# Fitting a nanobody to an acidic strand of a DUF551 protein

An acidic protein surface poses a chemical problem for a binder. Its carboxylates are well solvated, so covering them is costly unless salt bridges or hydrogen bonds replace the lost water, while the backbone groups and hydrophobic side chains between them need partners of their own. The target here, a DUF551 domain-containing protein from Bacillota, presents such a surface across its strands and a neighbouring loop.

Target sequence: MARIKVFNKEYLTKELGLPYDCELIEDDIIDTTRWSIVHEIVFEDNGKFYMTTYSEGATEYQNERPWEYEDEVKCTEVELKEVKVKKWIPVED

Starting nanobody (VHH) sequence: EVQLVESGGGLVKPGGSLRLSCAASGFTFSTYVMAWFRQAPGKEREFVSAIFIHGNARYARSVKGRFTISRDNAKNSLYLQMNSLRAEDTAVYYCAANSRNTIVRLAALWDYWGQGTLVTVSS

Every structure, and every verdict on whether a mutation helps, harms or preserves binding, comes from computation rather than measurement. Residues are numbered sequentially along each chain, not by an antibody scheme.

In the starting model, the binder's CDR3 runs alongside a target strand. Binder N101, I103 and R105 form backbone-to-backbone hydrogen bonds with target I29, D27 and I25, respectively. CDR2 contributes F52 and R58, and framework residue R61 meets target D21 and E23. Each new design is built from the best design so far and compared with it, beginning with this one.

## CDR2 and CDR3 around the target strand

With F52→R/R58→H/T102→S, predicted affinity decreases. In the starting binder, F52 lies against target D27, I29 and H39, while R58 forms salt bridges with target D27 and E56, hydrogen-bonds to Y54 and rests against Y20. Binder T102 hydrogen-bonds to target D28. The variant cannot be placed reliably, so its contacts are unknown. Removing the phenyl ring and relocating a positive charge could both matter, but the three effects cannot be separated.

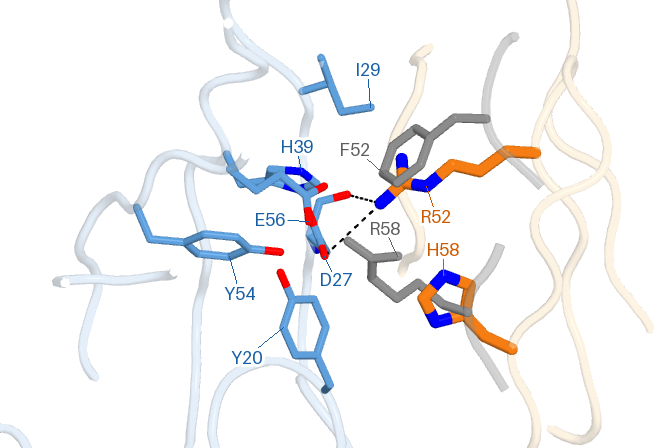
F52→R and R58→H are shown with old side chains in gray, new ones in orange and target residues, including Y20, D27, I29 and E56, in blue. These views use one predicted model apiece and draw its polar contacts as dashes; the text goes by what most predictions agree on, which may be fewer bonds.

F52→I/I103→P/L106→F is predicted to weaken binding. Besides changing the binder's F52 and its L106, which only grazes target L80, it puts proline where the CDR3 backbone pairs with target D27. Proline has no amide hydrogen and restricts backbone shape, so it may disrupt that pairing. No dependable structure emerges to test the idea, and the other mutations may contribute.

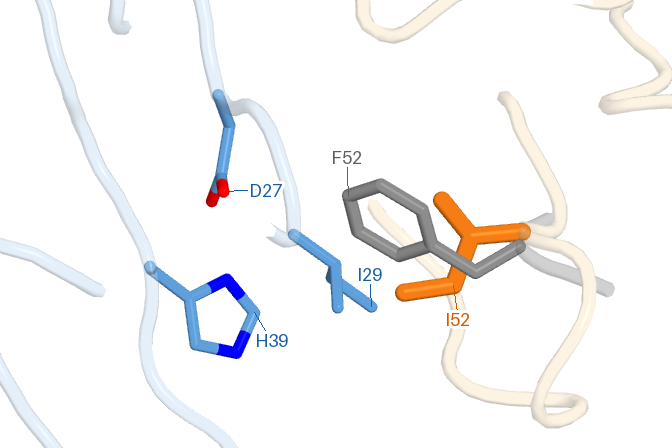
F52→I is overlaid on the earlier pose beside target D27, I29 and H39.

L106→W leaves predicted affinity essentially unchanged. Where the binder's leucine brushes target L80, the larger indole settles against both I25 and L80. Extra contact at this CDR3 position brings no evident benefit, and leucine stays.

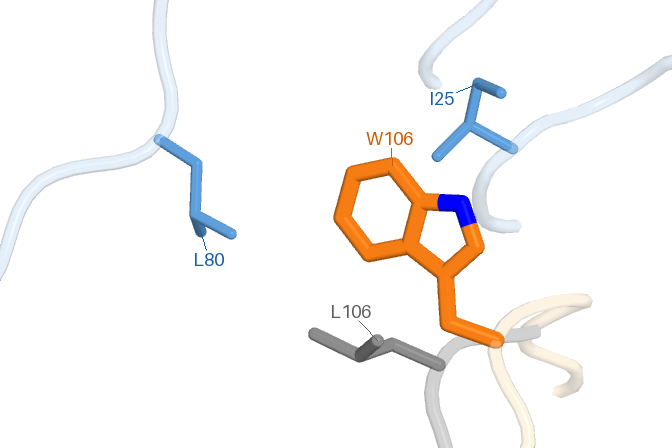
L106→W appears with target I25 and L80.

The mutation I103→T makes the modelled interface deteriorate. Binder I103 bonds to target D27 through its backbone, which threonine could in principle also do, yet the variant's placement is uncertain. Both side chains are beta-branched, so the smaller size or greater polarity of threonine may be responsible. The backbone bond alone does not explain the result.

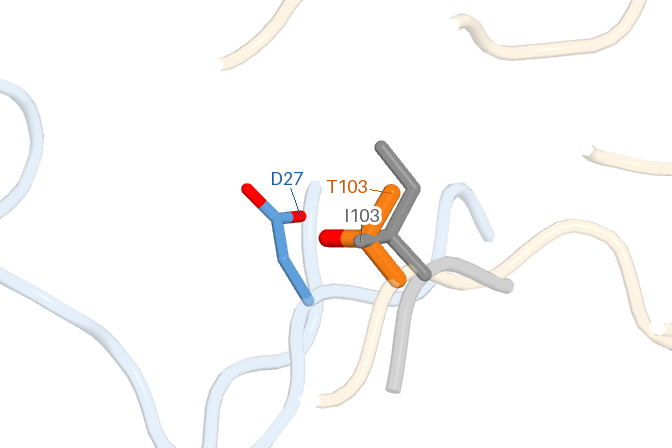
I103→T is drawn next to target D27.

For F52→Y, predicted affinity decreases. Tyrosine adds only a hydroxyl to the CDR2 ring that sits against target D27, I29 and H39, but the model no longer settles on a binding mode. The site may lack room for that hydroxyl, or a partner to compensate for its desolvation.

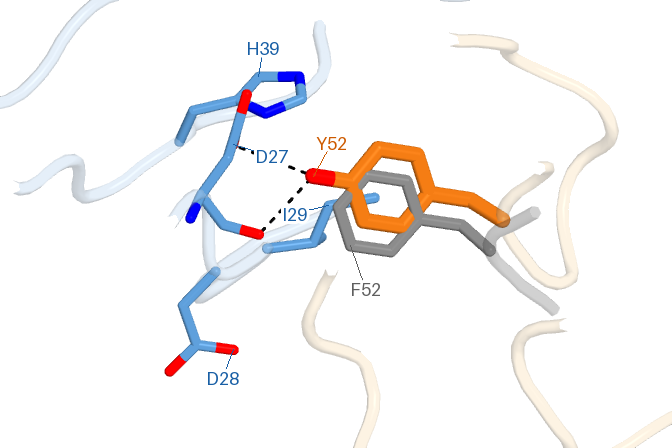
F52→Y is shown among target D27, D28, I29 and H39.

## CDR3 where the target strand meets the loop

Combining N101→L/I103→W/R105→K is predicted to weaken binding. All three binder positions pair with the target backbone in the starting design, and the variant yields no trustworthy arrangement. Lysine keeps the positive charge that faces target E23, but leucine removes a polar amide and tryptophan adds considerable bulk. Together they may disturb the shape that CDR3 needs for pairing.

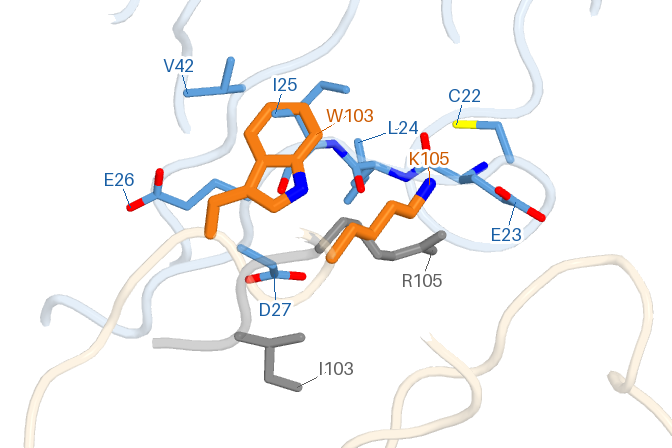
I103→W and R105→K are superimposed on the earlier pose near target C22 through D27 and V42.

With R105→Y, the modelled interface deteriorates. The binder's arginine forms a salt bridge with target E23 and lies against I25, whose backbone it also pairs with. Tyrosine cannot make the salt bridge, and its rigid ring may fit poorly here. Without a reliable model of the variant, this design cannot distinguish charge from shape.

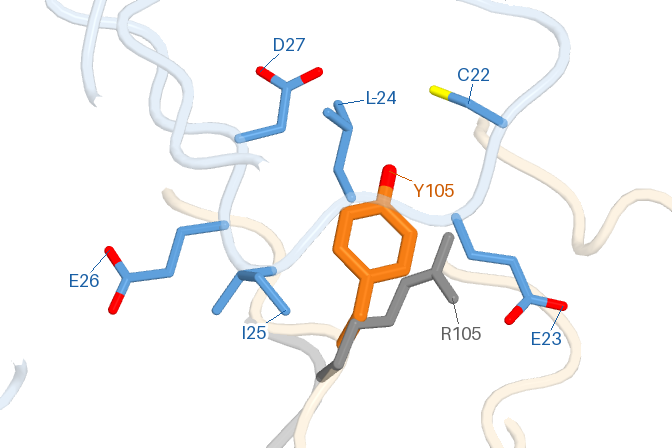
R105→Y appears beside the target segment from C22 to D27.

With R105→N, predicted affinity increases greatly. The binder's asparagine gives up the salt bridge to target E23, keeps the backbone pairing and contact with I25, and now both touches L24 and hydrogen-bonds to its backbone. Elsewhere, binder F47 in the framework and R58 gain contact with target L24, and binder H54 reaches target I29.

A short, neutral amide plausibly lets the surfaces settle together around target L24. Since the salt bridge proves dispensable, lost charge alone is an unlikely explanation for the tyrosine result. This becomes the best design so far, and N105 is carried forward.

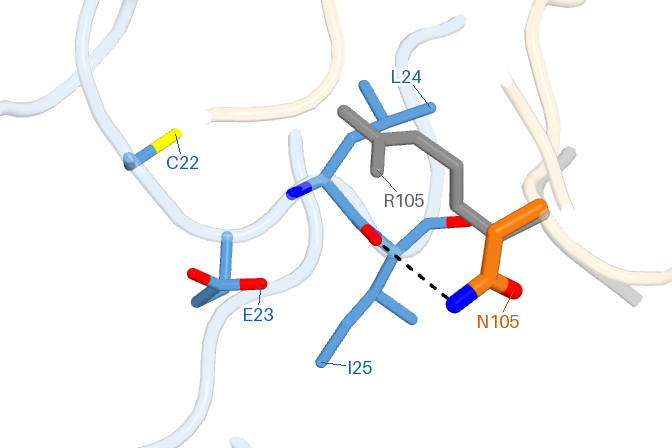
R105→N is shown with target C22, E23, L24 and I25.

## CDR2 opposite target D27 and E56

R58→Y is predicted to weaken binding sharply. In the best design so far, binder R58 bridges to target D27 and E56, hydrogen-bonds to Y54 and contacts Y20 and L24. Arginine suits this mixed patch because it carries a charged group on a long hydrocarbon stem. Tyrosine offers surface but no positive charge, a likely reason for the loss, although its own contacts remain unresolved.

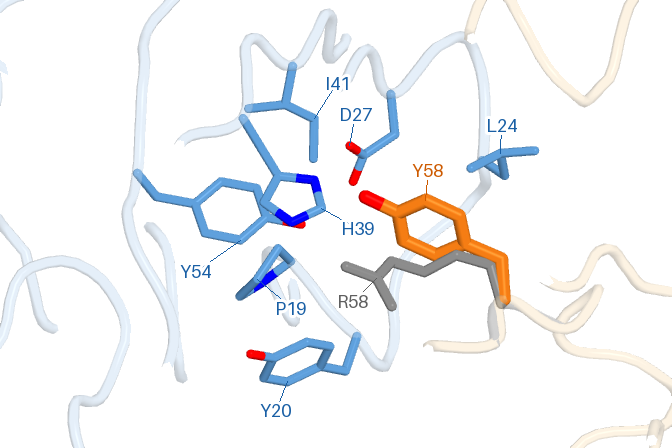
R58→Y is laid onto the earlier pose near target Y20, L24, D27 and Y54.

After N56→D/R58→S/I103→L, predicted affinity decreases steeply. Binder N56 hydrogen-bonds to target E56, so aspartate would bring like charges together just as serine removes the nearby arginine. Leucine also reshapes binder position 103, which now rests against target L24. The electrostatic changes are plausible causes, but the complex is too uncertain to show which mutation matters most.

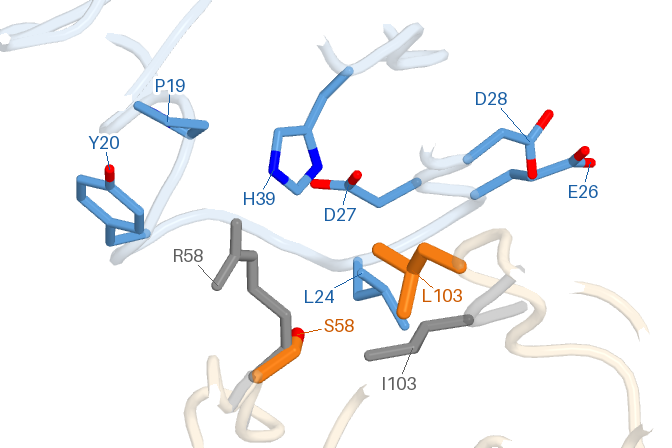
R58→S and I103→L are overlaid on the earlier pose with target Y20, L24, D27 and their neighbours.

F52→I on its own makes the modelled interface deteriorate severely. The binder's phenylalanine covers target D27, I29 and H39, whereas the isoleucine variant finds no well-defined position. Hydrophobicity alone seems insufficient. Taken with the tyrosine result, this suggests a preference for a flat ring with no polar substituent.

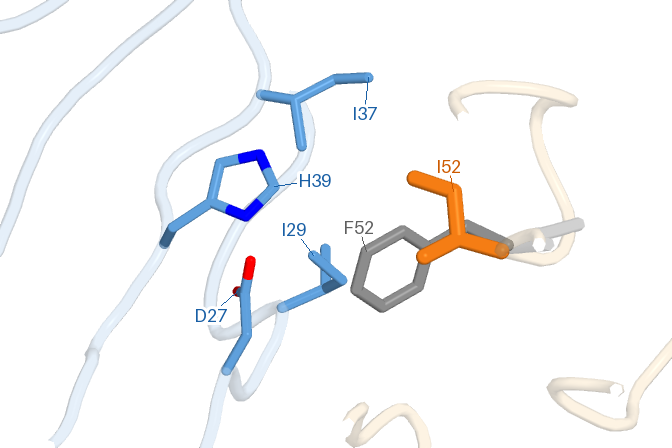
F52→I is drawn with target D27, I29, I37 and H39.

F52→R/R58→H/V104→S brings a large decrease in predicted affinity. Some new contacts look attractive: binder R52 forms a salt bridge with target D27, bonds to its backbone and touches I29, while binder S104 exchanges valine's contact with target E26 for a hydrogen bond to the I25 backbone. However, binder H58 retains only the contact with target L24. Binder H54 also loses target I29 and I37, and binder N56 loses target E56. The new bonds apparently cannot make up for the wider CDR2 network.

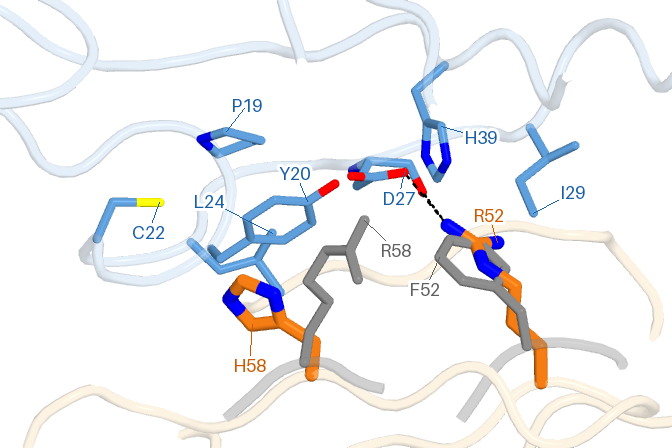
R58→H and F52→R appear among target Y20, L24, D27, I29 and H39.

H54→W/N56→Y/I103→H is predicted to weaken binding substantially. Beforehand, binder H54 lies against target I29 and I37, binder N56 bonds to target E56, and binder I103 meets target L24. Larger rings could crowd CDR2, and histidine could be too polar for the leucine contact. Both ideas are tentative, since no credible bound structure results.

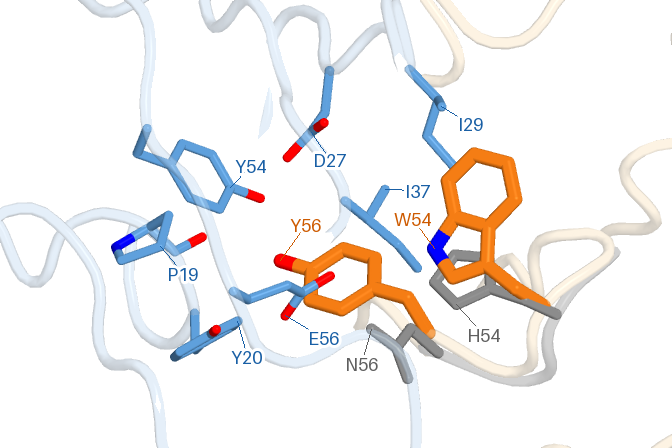
H54→W and N56→Y are superimposed on the earlier pose near target I29, I37, Y54 and E56.

## The CDR3 pairing segment and its flank

With N101→Q/V104→S/A108→E, the modelled interface improves. Binder Q101 preserves the backbone pairing and contact with target I29. Binder S104 only skims target L24, I25 and E26, where valine leaned on E26, and binder position 108 has no persistent target contact before or after. Binder H54 loses its contacts with target I29 and I37.

These contacts do not explain the gain, and no single mutation can be credited. All three are carried forward with N105 in the new best design so far.

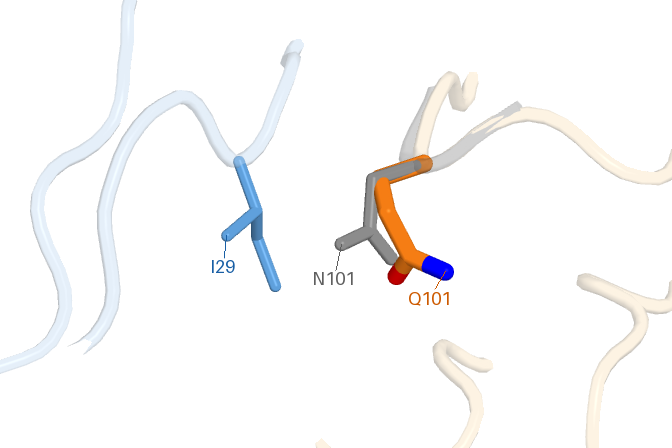
N101→Q is shown beside target I29.

N105→D causes predicted affinity to decrease dramatically. The binder's asparagine lies against target L24 and I25 and hydrogen-bonds to the L24 backbone. Aspartate has nearly the same shape, but its charged side chain cannot donate a hydrogen bond and would sit near target E23 and E26. Either difference could account for the loss, though the variant's geometry cannot be established.

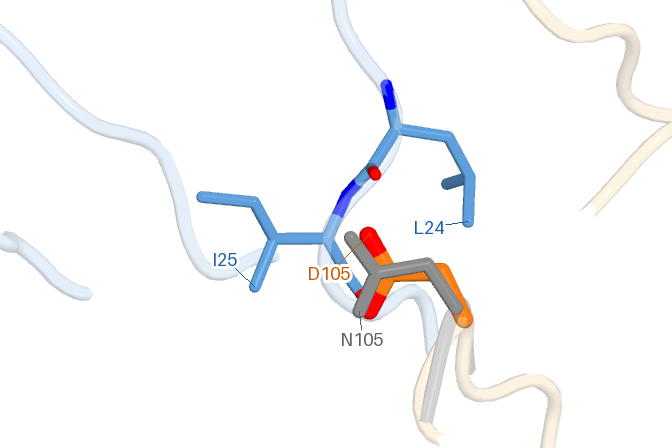
N105→D is laid onto the earlier pose with target L24 and I25.

Under N56→K/Q101→Y/I103→N, the modelled interface deteriorates markedly. The replaced binder residues contact target E56, I29 and L24, respectively, and the variant has no convincing placement. Lysine might seem a natural partner for target E56, but any benefit is hidden in this combination. Asparagine at binder position 103 sacrifices hydrophobic surface, which would be consistent with the earlier threonine result.

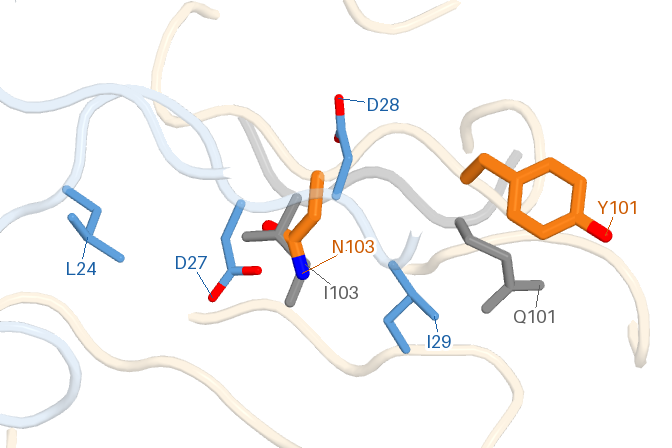
I103→N and Q101→Y appear with target L24, D27, D28 and I29.

With L109→R, predicted affinity stays about level. The binder's leucine hardly reaches target E26, whereas arginine forms a salt bridge with it, and binder S104 gains a hydrogen bond to the same glutamate. Meanwhile, binder framework residue K64 loses contact with target D21. That loss, or the cost of desolvating the charges, may offset the new bonds. The mutation is not kept.

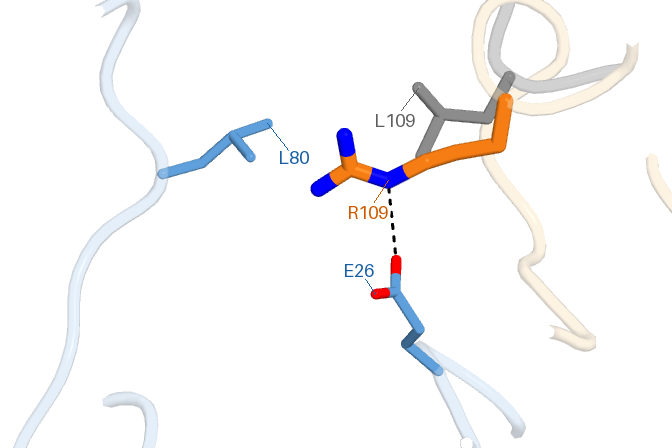
L109→R is drawn with target E26 and L80.

## The whole interface

The best design overall carries N101→Q/V104→S/R105→N/A108→E. Its predicted affinity is far higher than that of the starting nanobody, and its interface is modelled with confidence.

Final sequence: EVQLVESGGGLVKPGGSLRLSCAASGFTFSTYVMAWFRQAPGKEREFVSAIFIHGNARYARSVKGRFTISRDNAKNSLYLQMNSLRAEDTAVYYCAANSRQTISNLAELWDYWGQGTLVTVSS

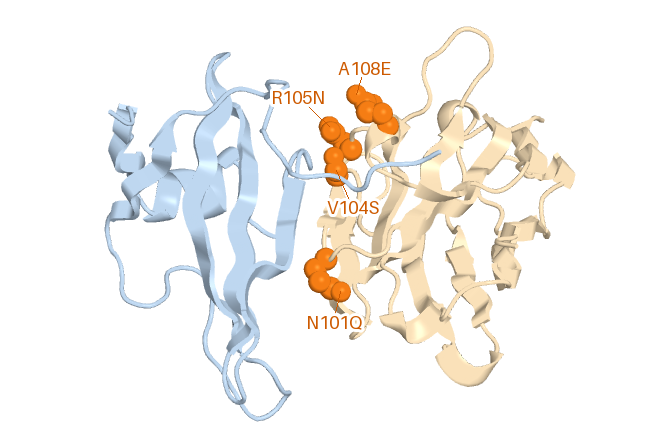
The final complex shows the target in pale blue and the binder in pale orange, with side chains that differ from the start as orange spheres.

The predictions favor a binder whose CDR3 backbone pairs with target I29, D27 and I25 through positions 101, 103 and 105. The clearest gain comes from a short, neutral amide at binder position 105 that reaches the target L24 backbone. Hydrophobic I103 and framework F47 of the binder also cover L24, while binder T102 hydrogen-bonds to target D28. Binder Q101, S104 and E108 are supported only as a set.

In CDR2, the predictions favor phenylalanine at 52 against target D27, I29 and H39, and arginine at 58 for target D27, Y20 and Y54. The best design also keeps binder N56 bonded to target E56, and its framework residues R61 and K64 against the target loop from Y20 to E23.

The binder mutations to avoid, by these predictions, are tyrosine or isoleucine at 52, replacement of arginine at 58, threonine and probably other polar residues at 103, and tyrosine or aspartate at 105. Added bulk at 106 or a new salt bridge from 109 makes little predicted difference. Although the site is acidic, the models favor a close fit and well-placed hydrogen bonds over simply adding positive charge.